Client: The target is a DNA/RNA-binding protein Alba-like domain-containing protein from Methanobacterium: MIVKIGTKKAGSYIDFIKHNPCEILEILSKGFNNSKAVYVAAVMGEQGYNITDFNICTENIGKREPLAVLKIEMRANNGSKVKFG

The starting antibody Fv, numbered sequentially along each chain, is: VH: DVQLQESGPSLVKPSQTLSLTCSVTGDSISSDFWSWIRKFPGNRLEYMGYVFSSEIIYYNPSLKSRISITRDTSKNQYYLDLNSVTTEDTATYYCANDELDYWGQGTLVTVSA VL: DIVLTQSPATLSVTPGNSVSLSCRASQSSMGEYHWYQQKSHESPRLLIKATSERMSGIPSRFSGSGSGTDFTLSINSVETEDFGMYFCQQEFVSLVTFGGGTKLEIK

Here is the predicted structure of the unmutated complex.
Amino acid sequence: MIVKIGTKKAGSYIDFIKHNPCEILEILSKGFNNSKAVYVAAVMGEQGYNITDFNICTENIGKREPLAVLKIEMRANNGSKVKFG
Amino acid sequence: DVQLQESGPSLVKPSQTLSLTCSVTGDSISSDFWSWIRKFPGNRLEYMGYVFSSEIIYYNPSLKSRISITRDTSKNQYYLDLNSVTTEDTATYYCANDELDYWGQGTLVTVSA
Amino acid sequence: DIVLTQSPATLSVTPGNSVSLSCRASQSSMGEYHWYQQKSHESPRLLIKATSERMSGIPSRFSGSGSGTDFTLSINSVETEDFGMYFCQQEFVSLVTFGGGTKLEIK
């Protein structure tokens, strides 16, 4: 499941993921939303997902400041409990 | 200032692959996500998907088995391939940026025998 | 899946009058709502982002409002250049949905 982080509060994305449990979670973000993506990933790490890949892509071509794009891949634990602690 | 321009054939036969190119100027395609949208006769808009890289791609589930979105950073272009088209794929196809605030002119593709 | 229902489908108005265009979501969602204008032979133009944020260069006669499942685009004192199609759009995560559109035409 792909969750592209936008302008909503982090809790909105967390609630969406909790109501739509999946085996493979991909969290995508760009620019100012990257810190929110990291926070969402950290919370989902407490919810039975493990980070399996963490990619930062920085493209600085031409006239604009660099835009960092973040892809955090997470996998639910085998026998994962999408549960609250 | 970002500008987008679609190009490709205006007529495609049923069962063939619809292939379109979006040429981007004023920004690098490697610095953002880039989208395809289509508008059917009767003014219905459908979001088709986006590409950032070969590994970061989204396809609308309704199209997932037929759609491919790719890019070529050296040409500053990205592409739409839609396989096994039918007359129901007749639409105006638009390329756009991630925020959907910059759009190409649109290109009408007719699927007809 | 979320469905966006726009009403009316067609709105006839004399220039100078004010109008409101409705967009209703089939269920409450955590998504953001946006409004587009599309004139004949043109591409869509983003007017309003995030319910009420007017884009740069958009005249102040355009405004957006709404919450929950009900969203409205208001045009005060419609001008002849405003005739065309208007679309609402909802986005959340990678899900993007457009409404069916409202045609604004001269009475």

Consultant: Every structure and binding outcome here comes from computation, not measurement.

Client: Does VL E32D help or hurt?

Consultant: Neither, by prediction, so it is not kept. The shorter acid preserves the salt bridge to target K8 and trades packing on that lysine for a hydrogen bond to target T7. Either length appears workable.

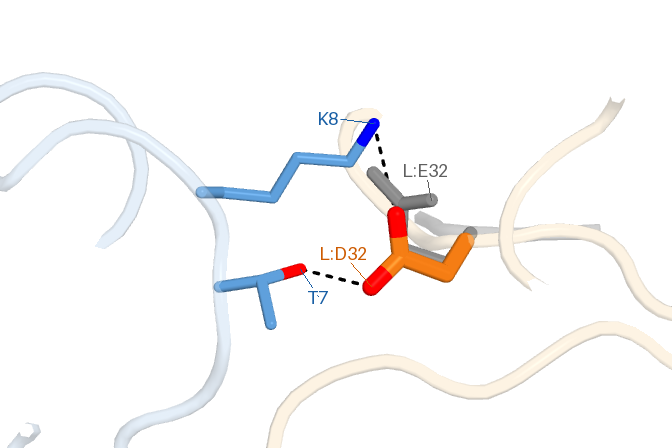
VL E32D near target T7 and K8, with the old side chain gray, the new one orange and target residues blue. Throughout, dashed lines are the polar contacts of just the one model drawn; only those that persist from model to model count as bonds in the text.

Client: Hypothetically, would VH S31N with VL F92Y make binding worse or better?

Consultant: Far worse, in the model. Originally VH S31 rests on target E59, and VL F92 lies against target K8, S12, Y13 and F16. The variant has no reliable placement, so I cannot trace what either mutation does.

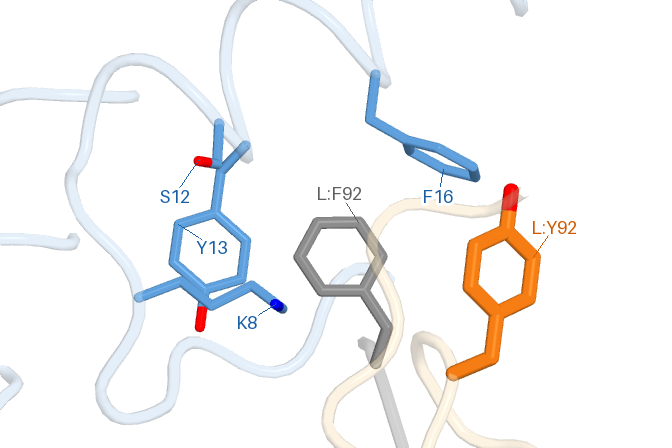
VL F92Y with target K8, S12, Y13 and F16.

Client: Should a variant with VH D32E, VL F92N and VL V93Y bind worse than the best design so far?

Consultant: Yes, it is predicted to be far worse. The mutations alter VH D32's salt bridge partnership with target K30 and both VL residues covering target Y13 and F16. Disturbing that hydrophobic cover may be costly, but the docking is again too uncertain to tell.

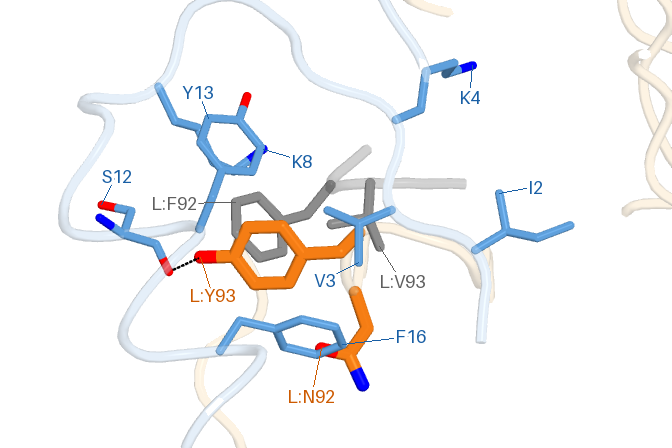
VL V93Y and F92N with target I2, V3, K4, K8, S12, Y13 and F16.

Client: Do VH F52Y, VH I57L and VL V93L together help or hurt?

Consultant: They hurt predicted binding. VH 52 still meets target C57 and V69, and VL 93 still meets target V3, Y13 and F16. VH 57 loses a marginal touch on target I2, and VL F92 slips off target S12. The larger leucine might nudge its neighbor, but these small differences explain little.

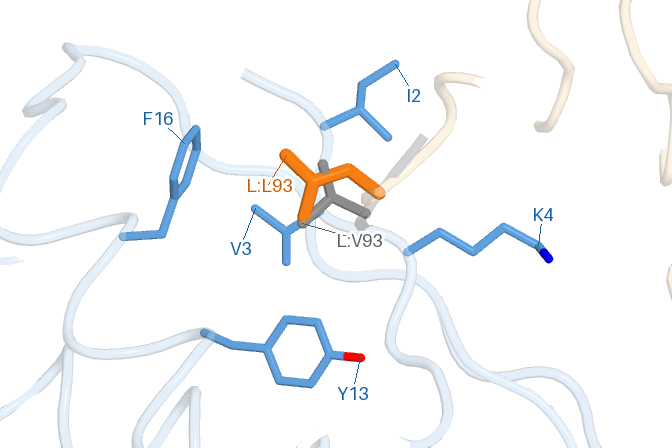
VL V93L with target I2, V3, K4, Y13 and F16.

Client: Would VL F92L alone be worse or better?

Consultant: Worse, according to the prediction. Phenylalanine reaches target K8, S12, Y13 and F16, whereas leucine holds only F16. Hydrophobicity alone seems insufficient: a broad, flat ring can span both the aromatics and the lysine's carbon chain.

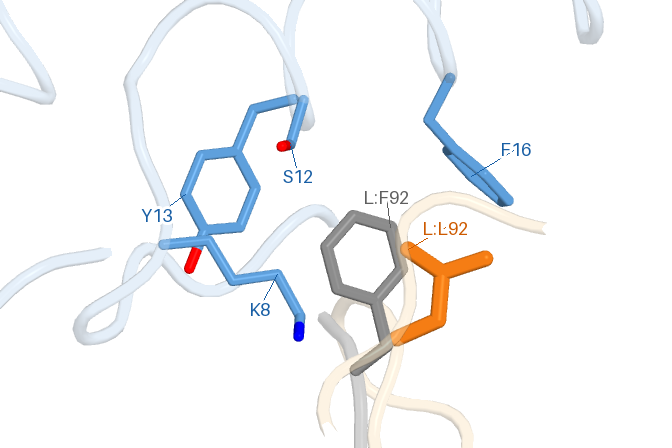
VL F92L with target K8, S12, Y13 and F16.

Client: In deciding what to keep, should I expect worse binding from VL E32D plus VL S94G?

Consultant: No, it is expected to bind better, and becomes the best design so far. VL D32 again engages target T7 and K8. VL 94, which grazed target I2 and K4, now only grazes K4, while VL V93 gains a backbone-to-backbone hydrogen bond with K4. Since VL E32D alone is neutral, the glycine probably matters, perhaps letting the loop settle against the target strand.

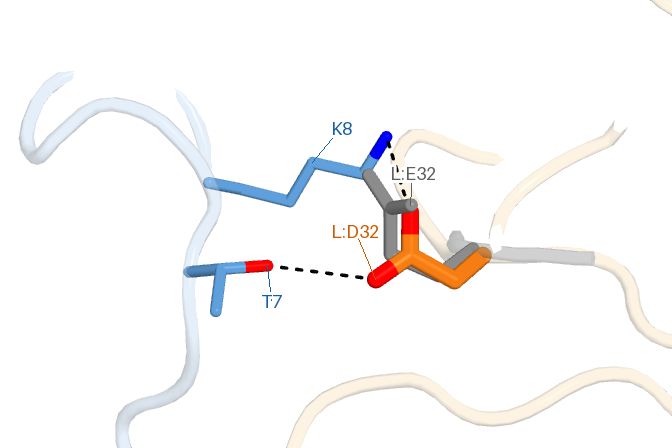
VL E32D with target T7 and K8.

Client: Does adding VH Y50F and VL M30V help or hurt?

Consultant: The model says it hurts. Without its hydroxyl, VH 50 no longer sits steadily on target K4. VL 30 exchanges packing on target S12 for a backbone hydrogen bond to target K8, and VH D27 loses a salt bridge to target K63. This trial cannot separate the two mutations.

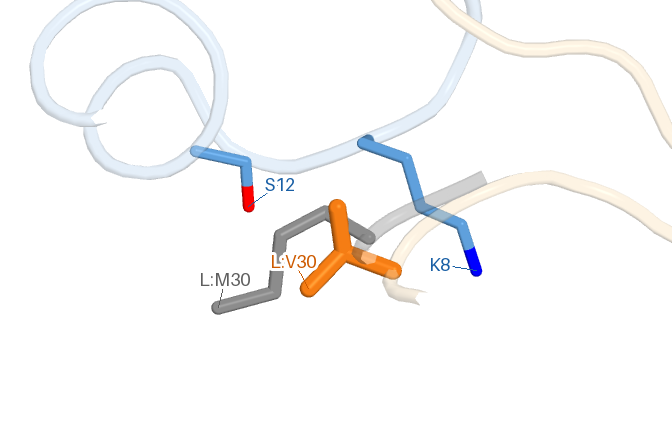
VL M30V with target K8 and S12.

Client: Suppose we make VL G94L. Worse or better?

Consultant: Far worse in predicted binding. Leucine packs against target I2 and K4, where glycine hardly makes contact. Elsewhere, VH I56 leaves target K71, and VH D27 switches from target K63 to R64. Extra contact is not necessarily a better fit; this loop position seems to need minimal bulk or glycine's flexibility.

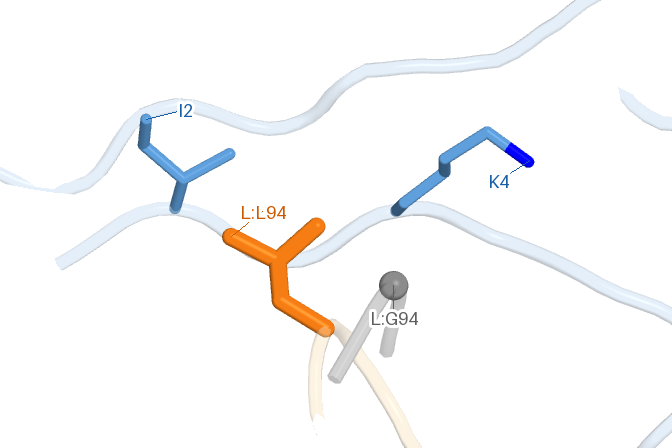
VL G94L with target I2 and K4.

Client: Should VH S31D, F52L and Y58F bind worse than the best design so far?

Consultant: Yes, far worse by computation. VH 52 keeps target V69 but loses C57, and VH F33 also comes off V69, suggesting weaker coverage of the strand surface. VH 31 remains a glancing contact, now bringing an acid near target E59, which could repel it. Neither residue at VH 58 has a lasting contact. The blame cannot be divided.

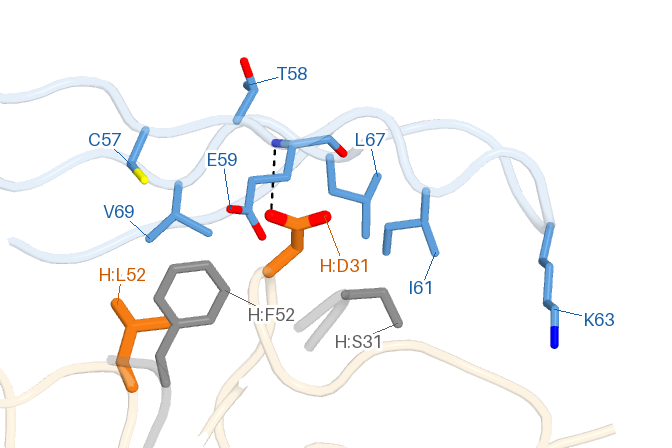
VH S31D and F52L with target C57, T58, E59, I61, K63, L67 and V69.

Client: Does VL F92D help or hurt?

Consultant: It hurts badly, the prediction says. Aspartate forms a salt bridge with target K8, but of the ring's packing only target F16 remains. VL D32 meanwhile loses its own bridge to K8. The design apparently sacrifices aromatic coverage just to give that lysine a different partner.

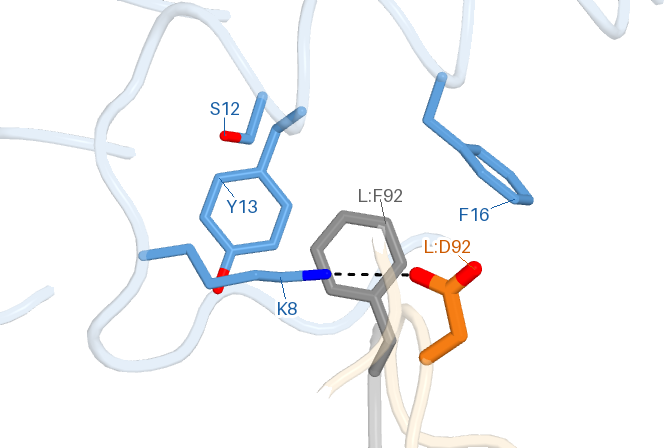
VL F92D with target K8, S12, Y13 and F16.

Client: Would VH S28N, VH F52L and VL F92N make things worse or better?

Consultant: Far worse, as modelled. VH N28 packs on target I61, which serine only brushed. However, VH L52 again loses target C57, and VL N92 keeps just a faint touch on target F16. VH Y50 also leaves target K4. Removing two interface rings plausibly outweighs the gains.

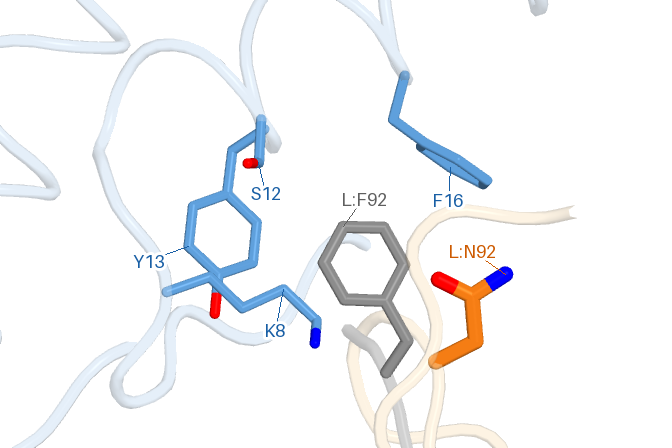
VL F92N with target K8, S12, Y13 and F16.

Client: Should VH D32S bind worse than the best design so far?

Consultant: No, it is predicted to bind better, and we carry it forward. Aspartate bridged to target K30 and packed on target L67. Serine instead hydrogen-bonds to target E59 and packs against E59 and I61. The binder repositions, bringing VH D27 onto target I61 and the backbone of G62. With VH D98 and E99 available for K30, this acid may be dispensable, while a small, neutral hydrogen-bond donor suits E59.

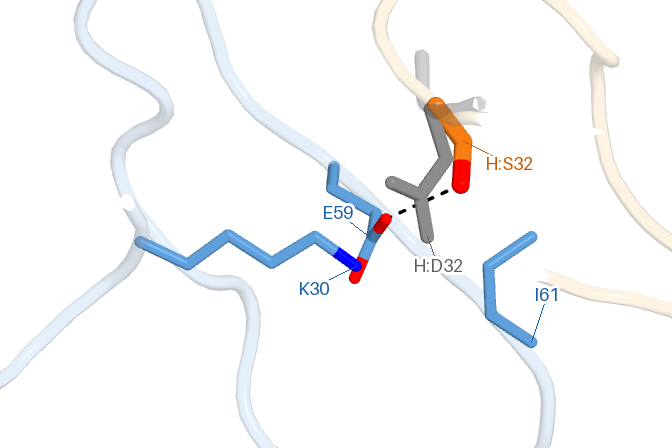
VH D32S with target K30, E59 and I61, the old binder overlaid on the new pose.

Client: Does VL M30V on its own help or hurt?

Consultant: Neither; predicted binding is about level, so methionine stays. Packing on target S12 gives way to a backbone hydrogen bond with target K8. The long side chain does not seem essential.

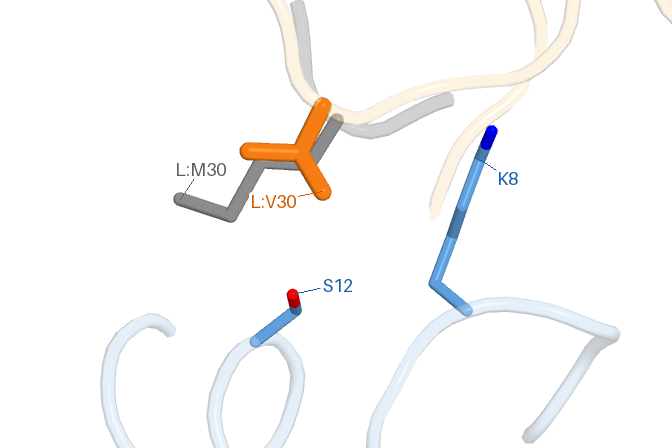
VL M30V with target K8 and S12.

Client: What about VH Y50F, VL S29D and VL M30V together: worse or better?

Consultant: Better in the model, making this the best design so far. VL 29, previously without a stable contact, now hydrogen-bonds to target S12, as VL 30 leaves S12 and only skims K8. VH F50 keeps its packing on target K4 this time, and VH F33 regains target V69. The other two mutations hurt as a pair earlier, so VL D29 is a tempting explanation. But it is never tried alone, and VH S32 has changed the setting.

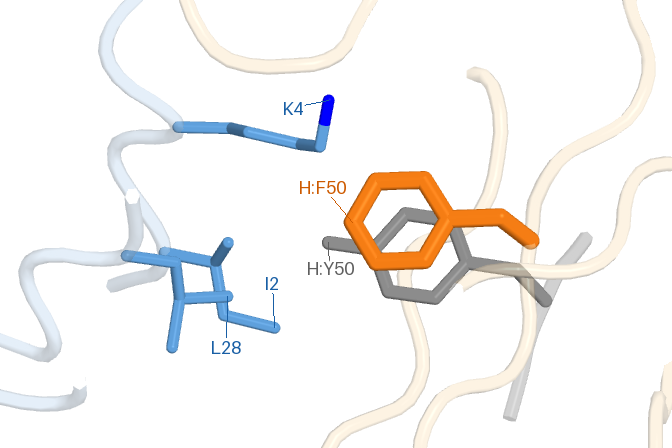
VH Y50F with target I2, K4 and L28.

Client: Should I expect worse binding from VH S32D, VL V30F and VL D32E?

Consultant: Yes, the prediction is far worse. VH D32 recovers the bridge to target K30 but gives up serine's contacts with E59 and I61. The pose moves, taking VH D27 and W34 off I61. VL F30 gains packing on target S12 and D15, and VL E32 stays at T7 while packing on K8. The VH reversal is a likely contributor, given the earlier single mutation, though it is not isolated here.

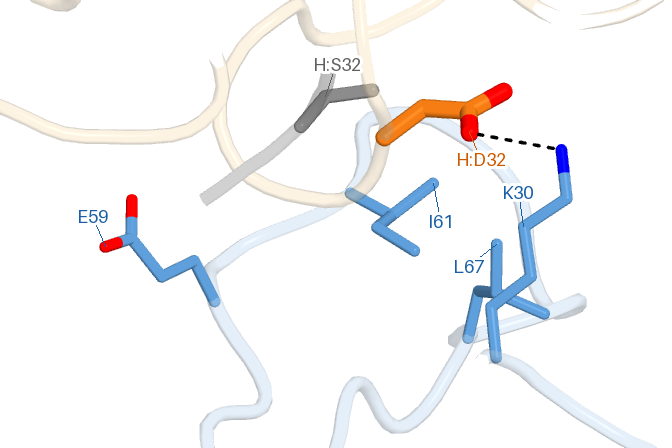
VH S32D with target K30, E59, I61 and L67.

Client: Do VH I56V and VL F92G help or hurt?

Consultant: They hurt, by prediction. The shorter VH V56 retains target K71 but loses E26 and L28. VL G92 makes a backbone hydrogen bond with target K4, yet all the ring's packing disappears. The binder shifts, with VH S31 gaining target N60 and VH S32 losing E59. The new hydrogen bonds seem unable to replace the lost contacts.

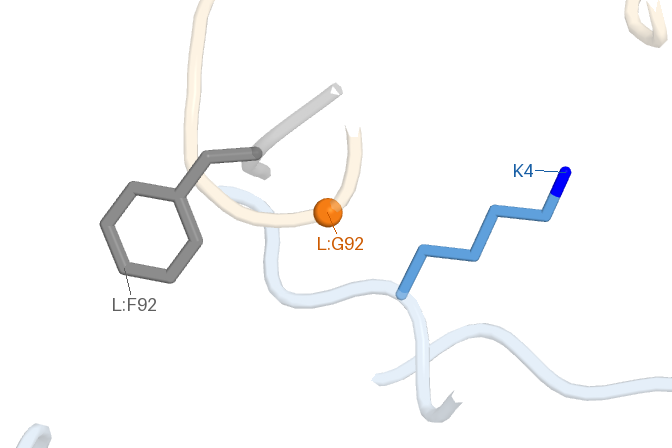
VL F92G with target K4, the old binder overlaid on the new pose.

Client: Hypothetically, would VH S32W with VL V93H be worse or better?

Consultant: Far worse, as computed. Tryptophan abandons target E59 and I61 for S29, K30 and V69, and the pose changes, pulling VH F50 off target K4. Histidine keeps target V3 and F16 but loses Y13. Bulk at VH 32 and polarity at VL 93 may both be unwelcome, though their effects are entangled.

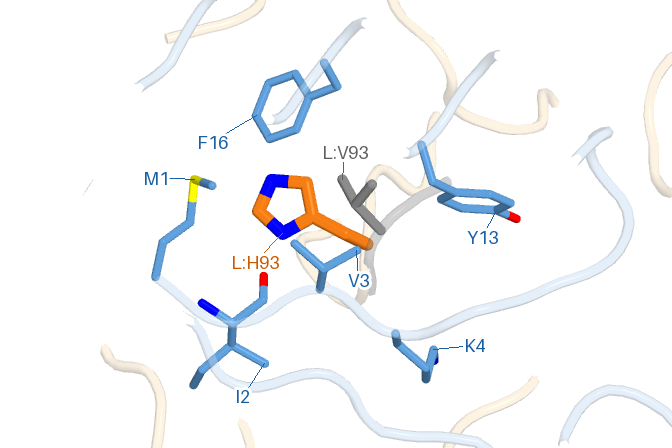
VL V93H with target M1, I2, V3, K4, Y13 and F16.

Client: Which design comes out best overall?

Consultant: The one carrying VH D32S and Y50F with VL S29D, M30V, E32D and S94G. It has a confidently modelled interface and is predicted to bind far better than the start: VH: DVQLQESGPSLVKPSQTLSLTCSVTGDSISSSFWSWIRKFPGNRLEYMGFVFSSEIIYYNPSLKSRISITRDTSKNQYYLDLNSVTTEDTATYYCANDELDYWGQGTLVTVSA VL: DIVLTQSPATLSVTPGNSVSLSCRASQSDVGDYHWYQQKSHESPRLLIKATSERMSGIPSRFSGSGSGTDFTLSINSVETEDFGMYFCQQEFVGLVTFGGGTKLEIK

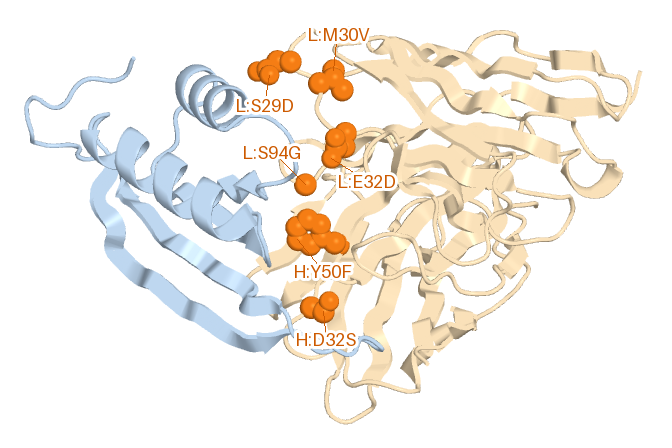
The whole final complex, with the target pale blue, the binder pale orange and side chains that differ from the start as orange spheres.

Client: So what does this target want from a binder?

Consultant: The predictions favor hydrophobic cover over target Y13 and F16, with phenylalanine at VL 92 and compact valine at VL 93. Beside them, they favor glycine at VL 94. The best design also places aspartates at VL 29 and 32, by target S12 and T7, though neither shows a benefit alone.

On the target's strands, the favored arrangement has aromatic VH F33, F50 and F52 covering K4, L28 and V69, with VH I56 reaching E26, L28 and K71. Acidic VH D98 pairs with target K4 and K30, and VH E99 with K30, although neither is varied. At VH 32, small, neutral serine is preferred, bonding to target E59 in a pose where several VH residues gather around target I61.

The predictions argue against shrinking or charging VL 92, putting bulk at VL 94, and placing an acid at VH 32. Less directly, they discourage leucine at VH 52 and a large ring at VH 32. Above all, they caution against giving up broad packing for one new salt bridge or hydrogen bond.